Substitutions in a helical minibinder against LC3C

Target, microtubule associated protein 1 light chain 3 gamma (LC3C): MEWNQSENRPFKLRKRLATRIREATDIRAKYPNKIPVIVERYQKEKSLPKLDRTKFLVSEDISISQFIFTLRNRMSLTSTQAFYLLVNNNCLPCQSMTVAEVYRDNKDEDGFLYVTYASQEMFGDYGCDKDQ

Starting minibinder, 78 residues: DLFEEARDVIDRLMRPGVLSSMSAREQRETLRELKARQAELYRRLARAVAANDNEGVQAYFGGLDYVDEVIDHLEQLM

A model of the two together, with the target as the first chain:
Amino acid sequence: MEWNQSENRPFKLRKRLATRIREATDIRAKYPNKIPVIVERYQKEKSLPKLDRTKFLVSEDISISQFIFTLRNRMSLTSTQAFYLLVNNNCLPCQSMTVAEVYRDNKDEDGFLYVTYASQEMFGDYGCDKDQ
Amino acid sequence: DLFEEARDVIDRLMRPGVLSSMSAREQRETLRELKARQAELYRRLARAVAANDNEGVQAYFGGLDYVDEVIDHLEQLM
Repeated sequence: MEWNQSENRPFKLRKRLATRIREATDIRAKYPNKIPVIVERYQKEKSLPKLDRTKFLVSEDISISQFIFTLRNRMSLTSTQAFYLLVNNNCLPCQSMTVAEVYRDNKDEDGFLYVTYASQEMFGDYGCDKDQ
Repeated sequence: DLFEEARDVIDRLMRPGVLSSMSAREQRETLRELKARQAELYRRLARAVAANDNEGVQAYFGGLDYVDEVIDHLEQLM
């Protein structure tokens, strides 16, 4: 029953920390030019579809804008459908940054990069404005 | 269709009570089979990375999510 509902639980709640650390460490050691990313739908999102998978292995050199484009295509979104990507449910990444740059600054303690998608900027914070 | 085959096995094993009702011998045998499947997914992932097959990379890396979850649950029971 709960298994048929399967993807209602966040990745961190369905996997132990030690397992997540091992997975991220192993994949990063084997493919150092790839970034392991957990992509989840915002829990209150109503209009965007759920992806058919949570874990993505993304080339380090693509930009956030390229990654967003890939996710939009995977969801078959039209150009009029809004799509926002939040890092750690906190801030929108600067879209010109590479996935590697975002990973370096925002990776979780387990070694995955966690991103959330939504059709609205529900957590609306423009945290990319840095003096440095 | 490796992902769908893995999902079907996982769906059966994750039904409530299925893993916990197994004997110790059945749990060990199931774990061995799951680890063999995990190893095969890792091999296919490596081939997909080497071939720049991004669809394959996402399919096999995503499929490991399900297999790893069942292995984790089973090891907690044992």

The site combined a basic patch on the target (Arg14, Lys15, Arg16) with a strand (Lys55, Phe56, Leu57) and the nearby Ile27 and Tyr31. Binder helix 3 covered most of it. Its Val57, Gln58 and Phe61 lay along the strand, its Asp65, Glu69 and Asp72 formed salt bridges with the basic patch, and its Asp68 sat near target Glu23. From helix 2, Leu45 and Val49 rested against target Tyr31, and from helix 1, Met14 met target Trp3.

All structures were computed, and each effect on binding was a prediction from the modelled interface rather than a measurement. Every round was compared with the working design, the best sequence up to that point.

In round 1, p.Glu69Pro made predicted binding far weaker. Binder Glu69, in helix 3, had lain against target Arg14 and formed a salt bridge with it, whereas the proline variant could not be placed confidently on the target. Proline has no charge and lacks the backbone NH that a helix uses for hydrogen bonding, so it may have both removed the ion pair and distorted the helix. The substitution was dropped.

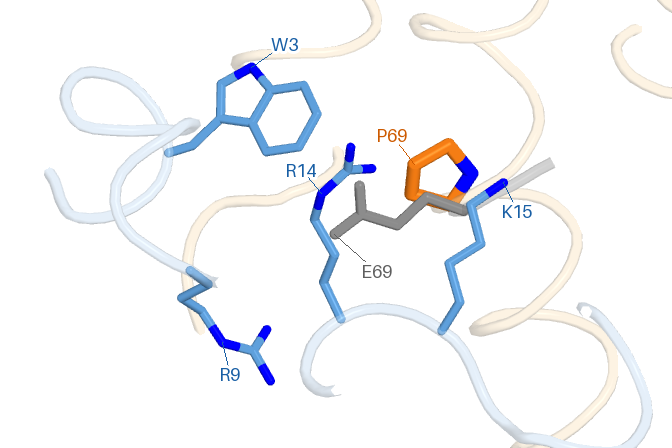
The p.Glu69Pro substitution, with the old side chain in gray, the new one in orange, and target Trp3, Arg9, Arg14 and Lys15 in blue. Each close-up shows one of several predicted models, with close polar atoms joined by dashes; the discussion ignores those that don't recur across predictions.

Round 2 combined p.Arg7Asn, p.Asp65Val and p.Glu75Gln, and ranked far worse. No reliable pose emerged. In the working design, Arg7 of helix 1 only grazed target Asp52, and Glu75 of helix 3 had no consistent partner. Asp65, by contrast, paired with target Arg14 and Lys15 and lay against Phe11 and Lys55. Putting a nonpolar valine among these positive charges seemed the likeliest cause, though the round did not separate the three changes.

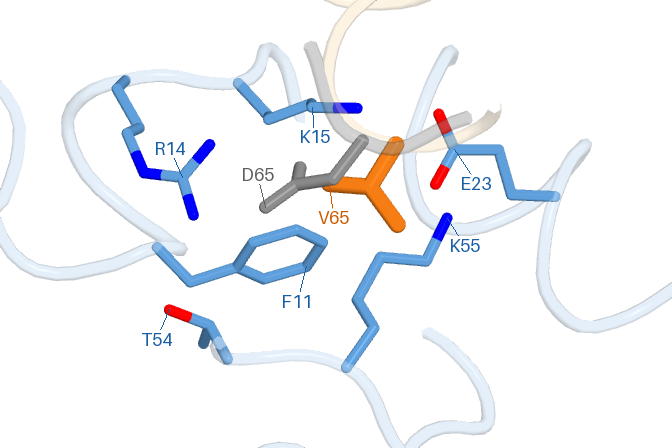
Binder p.Asp65Val with target Phe11, Arg14, Lys15 and Lys55.

Round 3, p.Leu64Ala, left computed binding about the same. The helix 3 leucine had brushed target Lys55, and the alanine made no persistent contact. Elsewhere, binder Asp65 gained a salt bridge to target Lys55 but also came near the like-charged Glu23, and binder His73 gained a hydrogen bond to target Trp3. The leucine's bulk appeared to add little, but with no advantage to removing it, the working design kept Leu64.

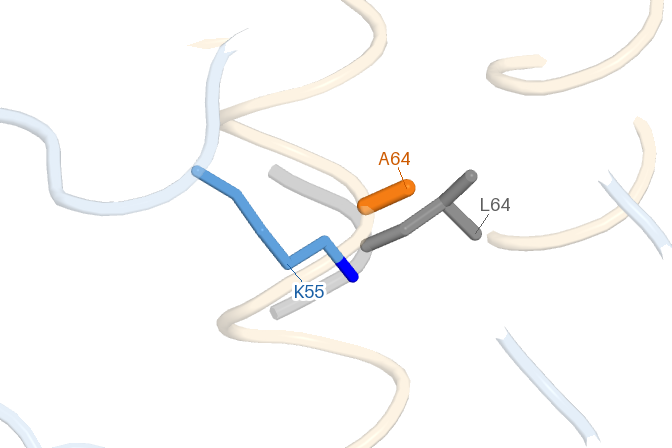
Binder p.Leu64Ala beside target Lys55.

In round 4, p.Glu69Lys was computed to be strongly unfavorable. It put a positive side chain where glutamate had paired with target Arg14, and the binder's placement became uncertain. Lysine is comfortable in a helix, so this result pointed to the lost charge pairing, perhaps compounded by repulsion, more than to backbone strain.

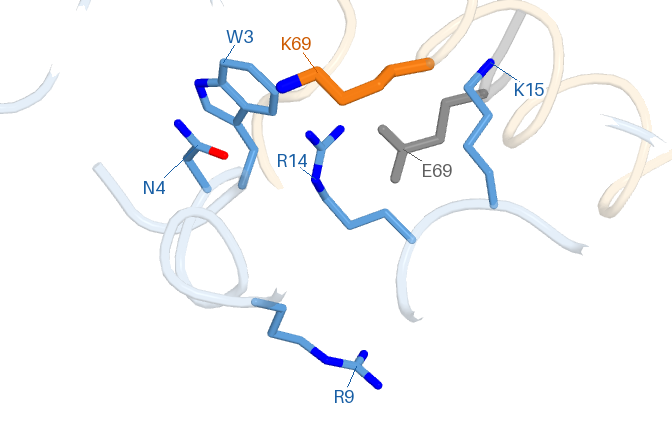
Binder p.Glu69Lys with target Trp3, Arg9, Arg14 and Lys15.

Round 5 tried p.Glu69Trp, and computed binding went down sharply. The variant had no dependable pose. Tryptophan can stack against arginine, but it evidently did not make up for the salt bridge to target Arg14. Proline, lysine and tryptophan all lack a negative charge, which suggested that the carboxylate was what mattered here. Glu69 stayed.

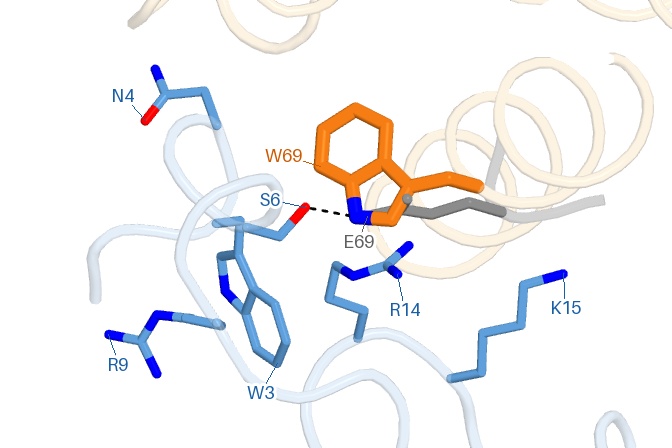
Binder p.Glu69Trp with target Trp3, Ser6, Arg14 and Lys15.

In round 6, p.Met14Asp, p.Val57Trp and p.Gln58Tyr together ranked far worse. Binder Met14 had touched target Trp3, and binder Val57 had touched target Leu57. Gln58 had lain against target Phe56, with hydrogen bonds to Arg53 and to the backbone of Leu57. The variant gave no trustworthy complex. Two large aromatic rings may have crowded the strand, and aspartate is a poor stand-in for methionine beside an indole, but no single substitution could be blamed. The starting sequence remained the working design.

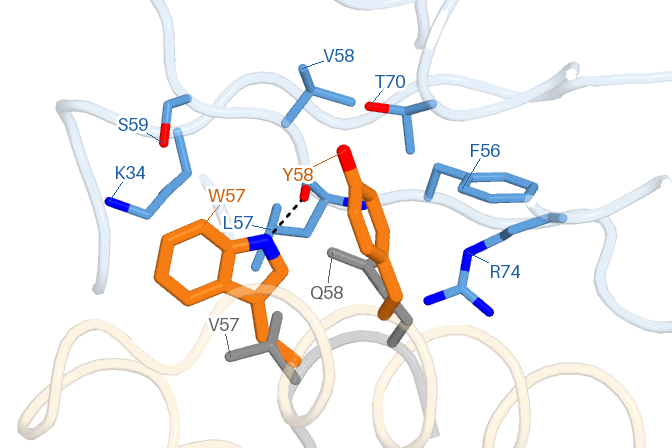
Binder p.Gln58Tyr and p.Val57Trp with target Lys34, Phe56, Leu57 and Arg74.

In round 7, p.Asp11Arg made predicted binding stronger. This helix 1 position made only glancing contact with target Trp3, both before and after, while binder Phe3 gained packing against target Asp52. Reversing the charge may have altered how helix 1 settled on the target, but the contacts at position 11 did not explain the result. Arg11 entered the working design.

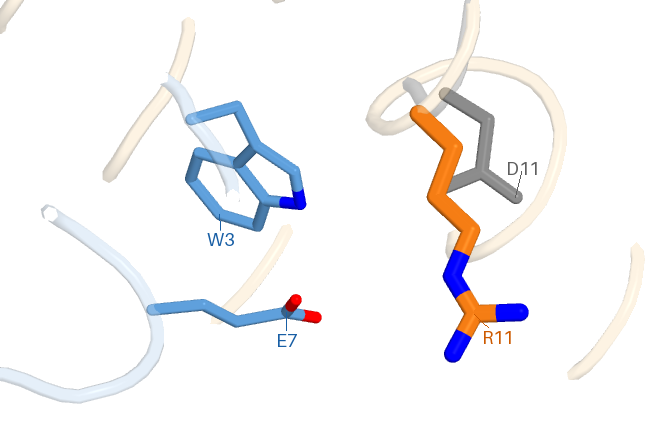
Binder p.Asp11Arg with target Trp3 and Glu7.

Round 8 combined p.Phe3Tyr, p.Asn54Glu and p.Asp68Phe, and computed binding went down steeply. Binder Phe3 had packed against target Asp52 and Arg53, which the tyrosine only skimmed. Position 54 stayed at the fringe of target Leu57. Phe68 removed a like-charge pairing with target Glu23 and lay against Thr19 and Glu23 instead. Binder Tyr66 lost its hydrogen bond to the backbone of target Asp52, while binder Tyr42, Ala46 and Asp65 gained contacts with target Lys30, Tyr31 and Lys15, respectively. Loosening at the Asp52 loop may have outweighed those additions. None of the three substitutions was kept.

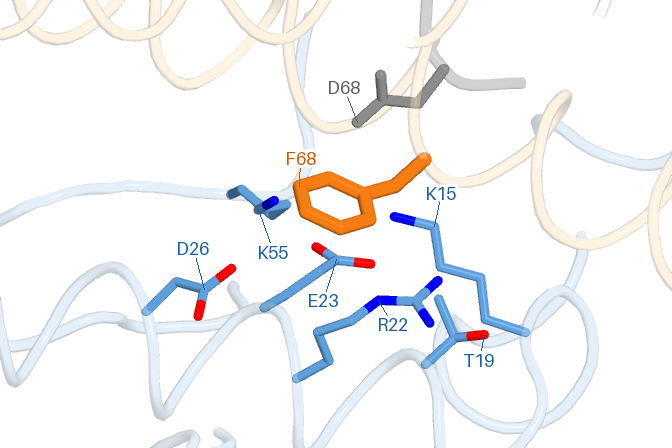
Binder p.Asp68Phe with target Lys15, Thr19, Glu23 and Lys55.

Round 9, p.Asp65Asn, was predicted to weaken binding greatly. In the working design, Asp65 formed a salt bridge with target Arg14 and rested on Lys55; with asparagine, the binder found no well-defined position. Asparagine is nearly the same size and shape as aspartate but is neutral, so this was good evidence that the position needed its charge. The aspartate was retained.

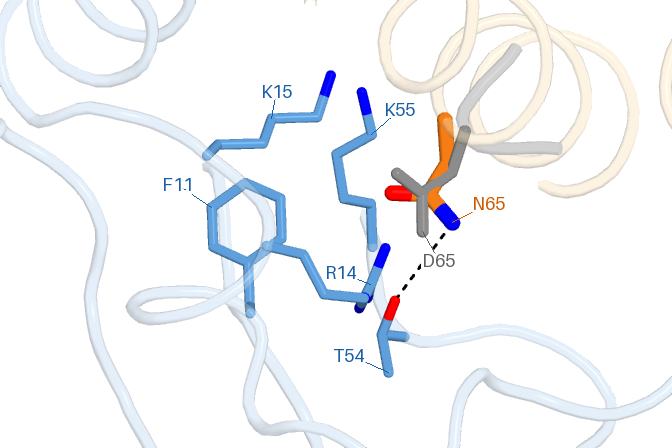
Binder p.Asp65Asn with target Phe11, Arg14, Lys15 and Lys55.

In round 10, p.Asn54Asp ranked better and was carried forward. Old and new side chains alike scarcely reached target Leu57, and the contact gained lay elsewhere, between binder Tyr66 and target Glu7. Position 54 sat at the start of helix 3, where a negative charge can stabilize a helix through its dipole. An indirect effect of this kind was plausible, though the contacts did not establish it.

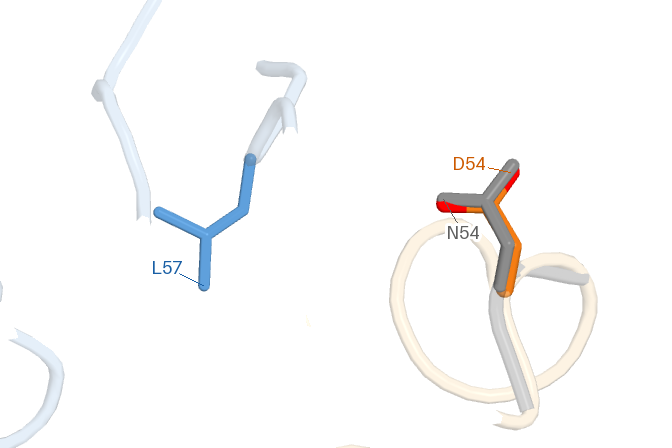
Binder p.Asn54Asp beside target Leu57.

Round 11 brought together p.Asp54Leu, p.Asp65Pro and p.Glu69Arg, and predicted binding was far weaker. Binder Asp65 and Glu69 had both paired with target Arg14, and Glu69 had also touched Trp3 and hydrogen bonded to Ser6. Asp54 had been peripheral. The variant could not be positioned with confidence and was set aside. Losing both carboxylates, placing proline in mid-helix and setting arginine opposite arginine could each have contributed.

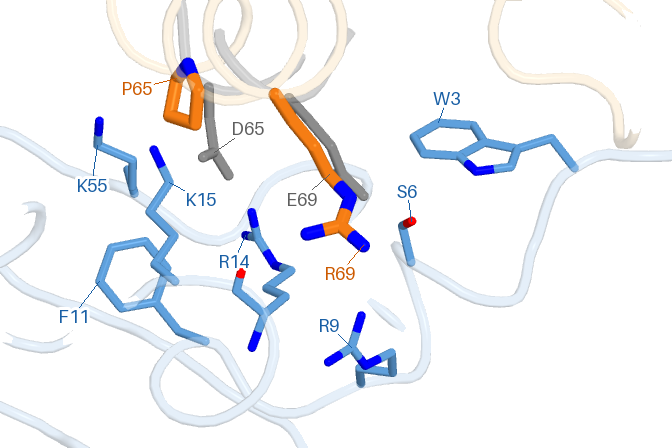
Binder p.Glu69Arg and p.Asp65Pro with target Trp3, Ser6, Arg14, Lys15 and Lys55.

In round 12, p.Phe3Tyr alone was computed to be strongly unfavorable. The phenylalanine in helix 1 had lain against target Asp52 and Arg53, and tyrosine kept only Arg53. Binder Tyr66 lost its contact with target Glu7, although Asp65 gained a salt bridge to target Lys15. The added hydroxyl apparently kept the ring from seating fully on the loop. This substitution might therefore have been enough to account for round 8, leaving the effects of its two companions there unresolved. Phe3 stayed.

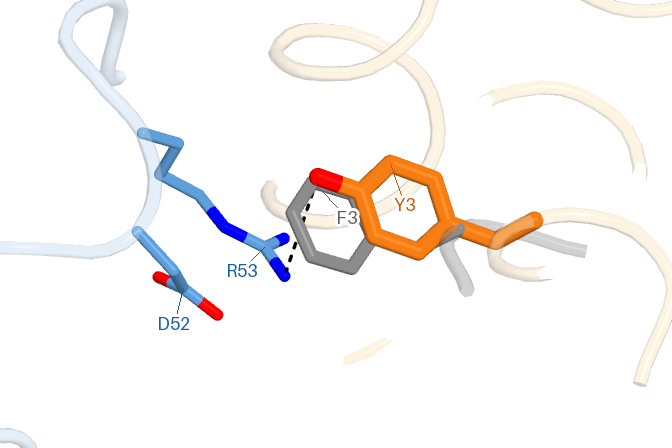
Binder p.Phe3Tyr with target Asp52 and Arg53.

Round 13 combined p.Ile10Gln, p.Val57Ile and p.Asp68Glu, and computed binding went up. In helix 1, Gln10 exchanged the isoleucine's packing against target Trp3 for a hydrogen bond to Ser6. Binder Ile57 maintained the contact with target Leu57 using a slightly larger side chain. Glu68 remained near target Glu23 but now formed a salt bridge with Lys55, probably helped by its extra methylene. Elsewhere, binder Asp65 gained a salt bridge to target Lys15, binder Glu4 came close to the like-charged target Asp52, and binder Tyr66 left target Glu7. The credit could not be divided, and all three substitutions joined the working design.

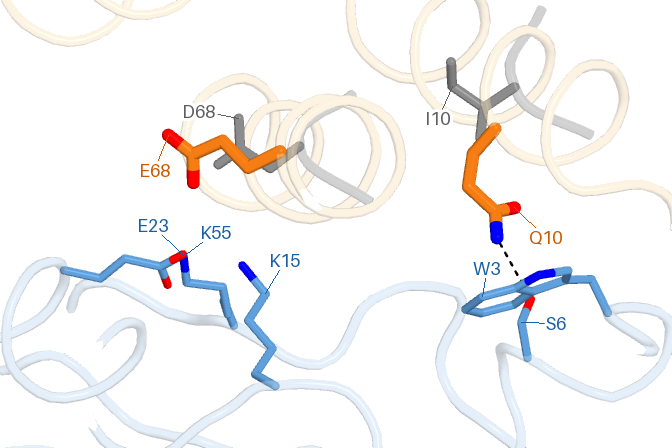
Binder p.Asp68Glu and p.Ile10Gln with target Trp3, Ser6, Lys15, Glu23 and Lys55.

In round 14, p.Glu68Tyr ranked far worse. It removed the carboxylate that had paired with target Lys55, and no convincing pose remained. Any relief of repulsion from target Glu23 seemed too small to offset the lost salt bridge or the added bulk. The phenylalanine variant of round 8 was consistent with this reading, although it carried other changes. Glu68 was kept.

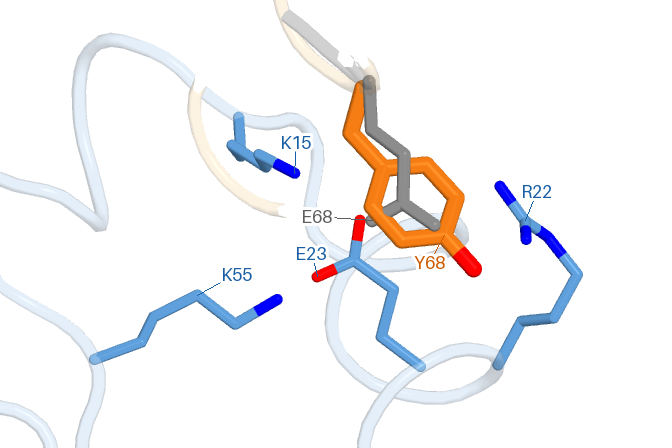
Binder p.Glu68Tyr with target Lys15, Arg22, Glu23 and Lys55.

Round 15, p.Glu55Asp, left predicted binding essentially unchanged. Neither side chain, early in helix 3, held a lasting contact with the target, so shortening it while preserving the charge presumably disturbed little. The working design retained Glu55.

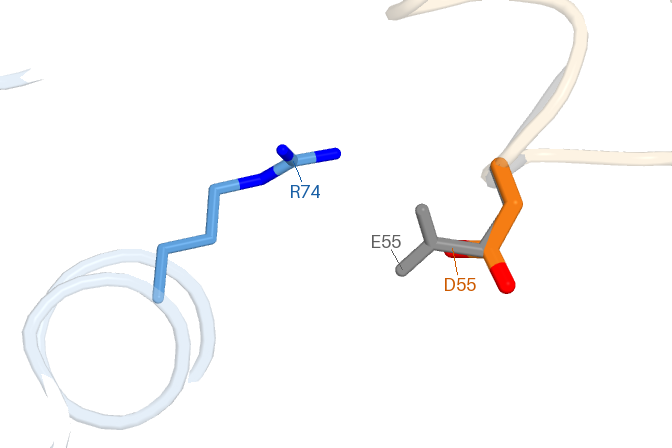
Binder p.Glu55Asp with target Arg74.

In round 16, p.Leu45Tyr was predicted to weaken binding by a wide margin. Binder Leu45, in helix 2, had rested against target Tyr31, and the tyrosine variant had no reliable placement. The larger, more rigid and more polar side chain may not have fitted between helix 2 and the target, or may have disturbed the binder's own packing. It was not adopted.

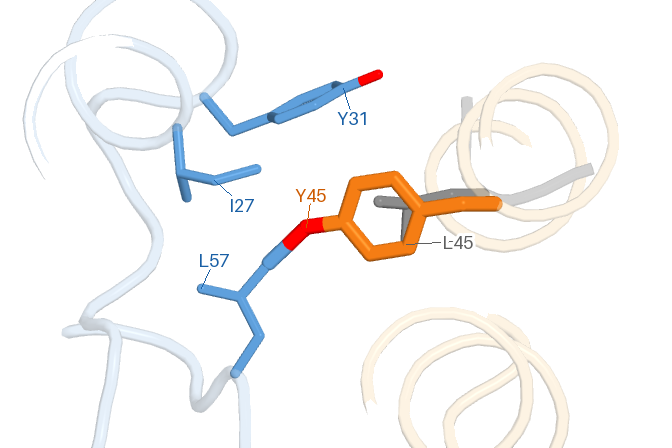
Binder p.Leu45Tyr with target Ile27, Tyr31 and Leu57.

The best design overall was the one from round 13, carrying p.Ile10Gln, p.Asp11Arg, p.Asn54Asp, p.Val57Ile and p.Asp68Glu. It ranked far better than the start, and its interface was predicted with confidence.

Final minibinder: DLFEEARDVQRRLMRPGVLSSMSAREQRETLRELKARQAELYRRLARAVAANDDEGIQAYFGGLDYVEEVIDHLEQLM

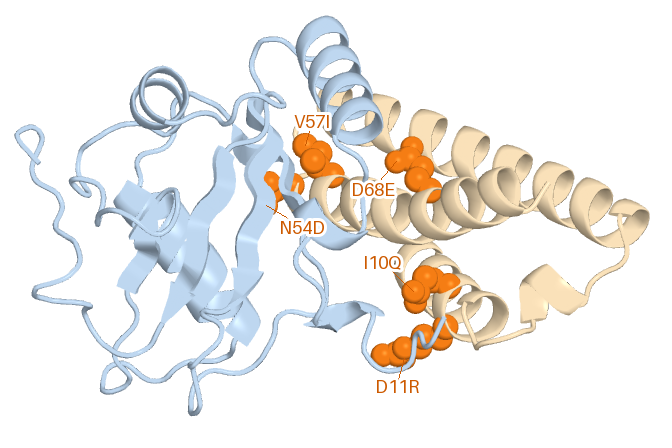
The whole final complex, with the target in pale blue, the binder in pale orange, and side chains that differ from the start as orange spheres.

The predictions favored an acidic face on helix 3, with binder Asp65 and Glu69 paired to target Arg14, Asp65 also reaching Lys15, and Glu68 reaching Lys55. Along the target strand, the best design placed an aliphatic Ile57, a hydrogen-bonding Gln58 and an aromatic Phe61, though the first two were changed only in combinations and the third never. On the flanks, the predictions preferred Phe3 against target Asp52 and Arg53, and Leu45 against target Tyr31. Binder Arg11 and Asp54 were favorable despite little direct contact, a polar Gln10 facing target Ser6 belonged to a favorable combination, and positions 55 and 64 tolerated the smaller side chains tried.

The changes to avoid, by these predictions, were removal or reversal of the negative charge at binder positions 65 and 69, proline in that stretch of helix, an aromatic ring at 68, tyrosine at 3 or 45, and possibly bulky aromatics at 57 and 58.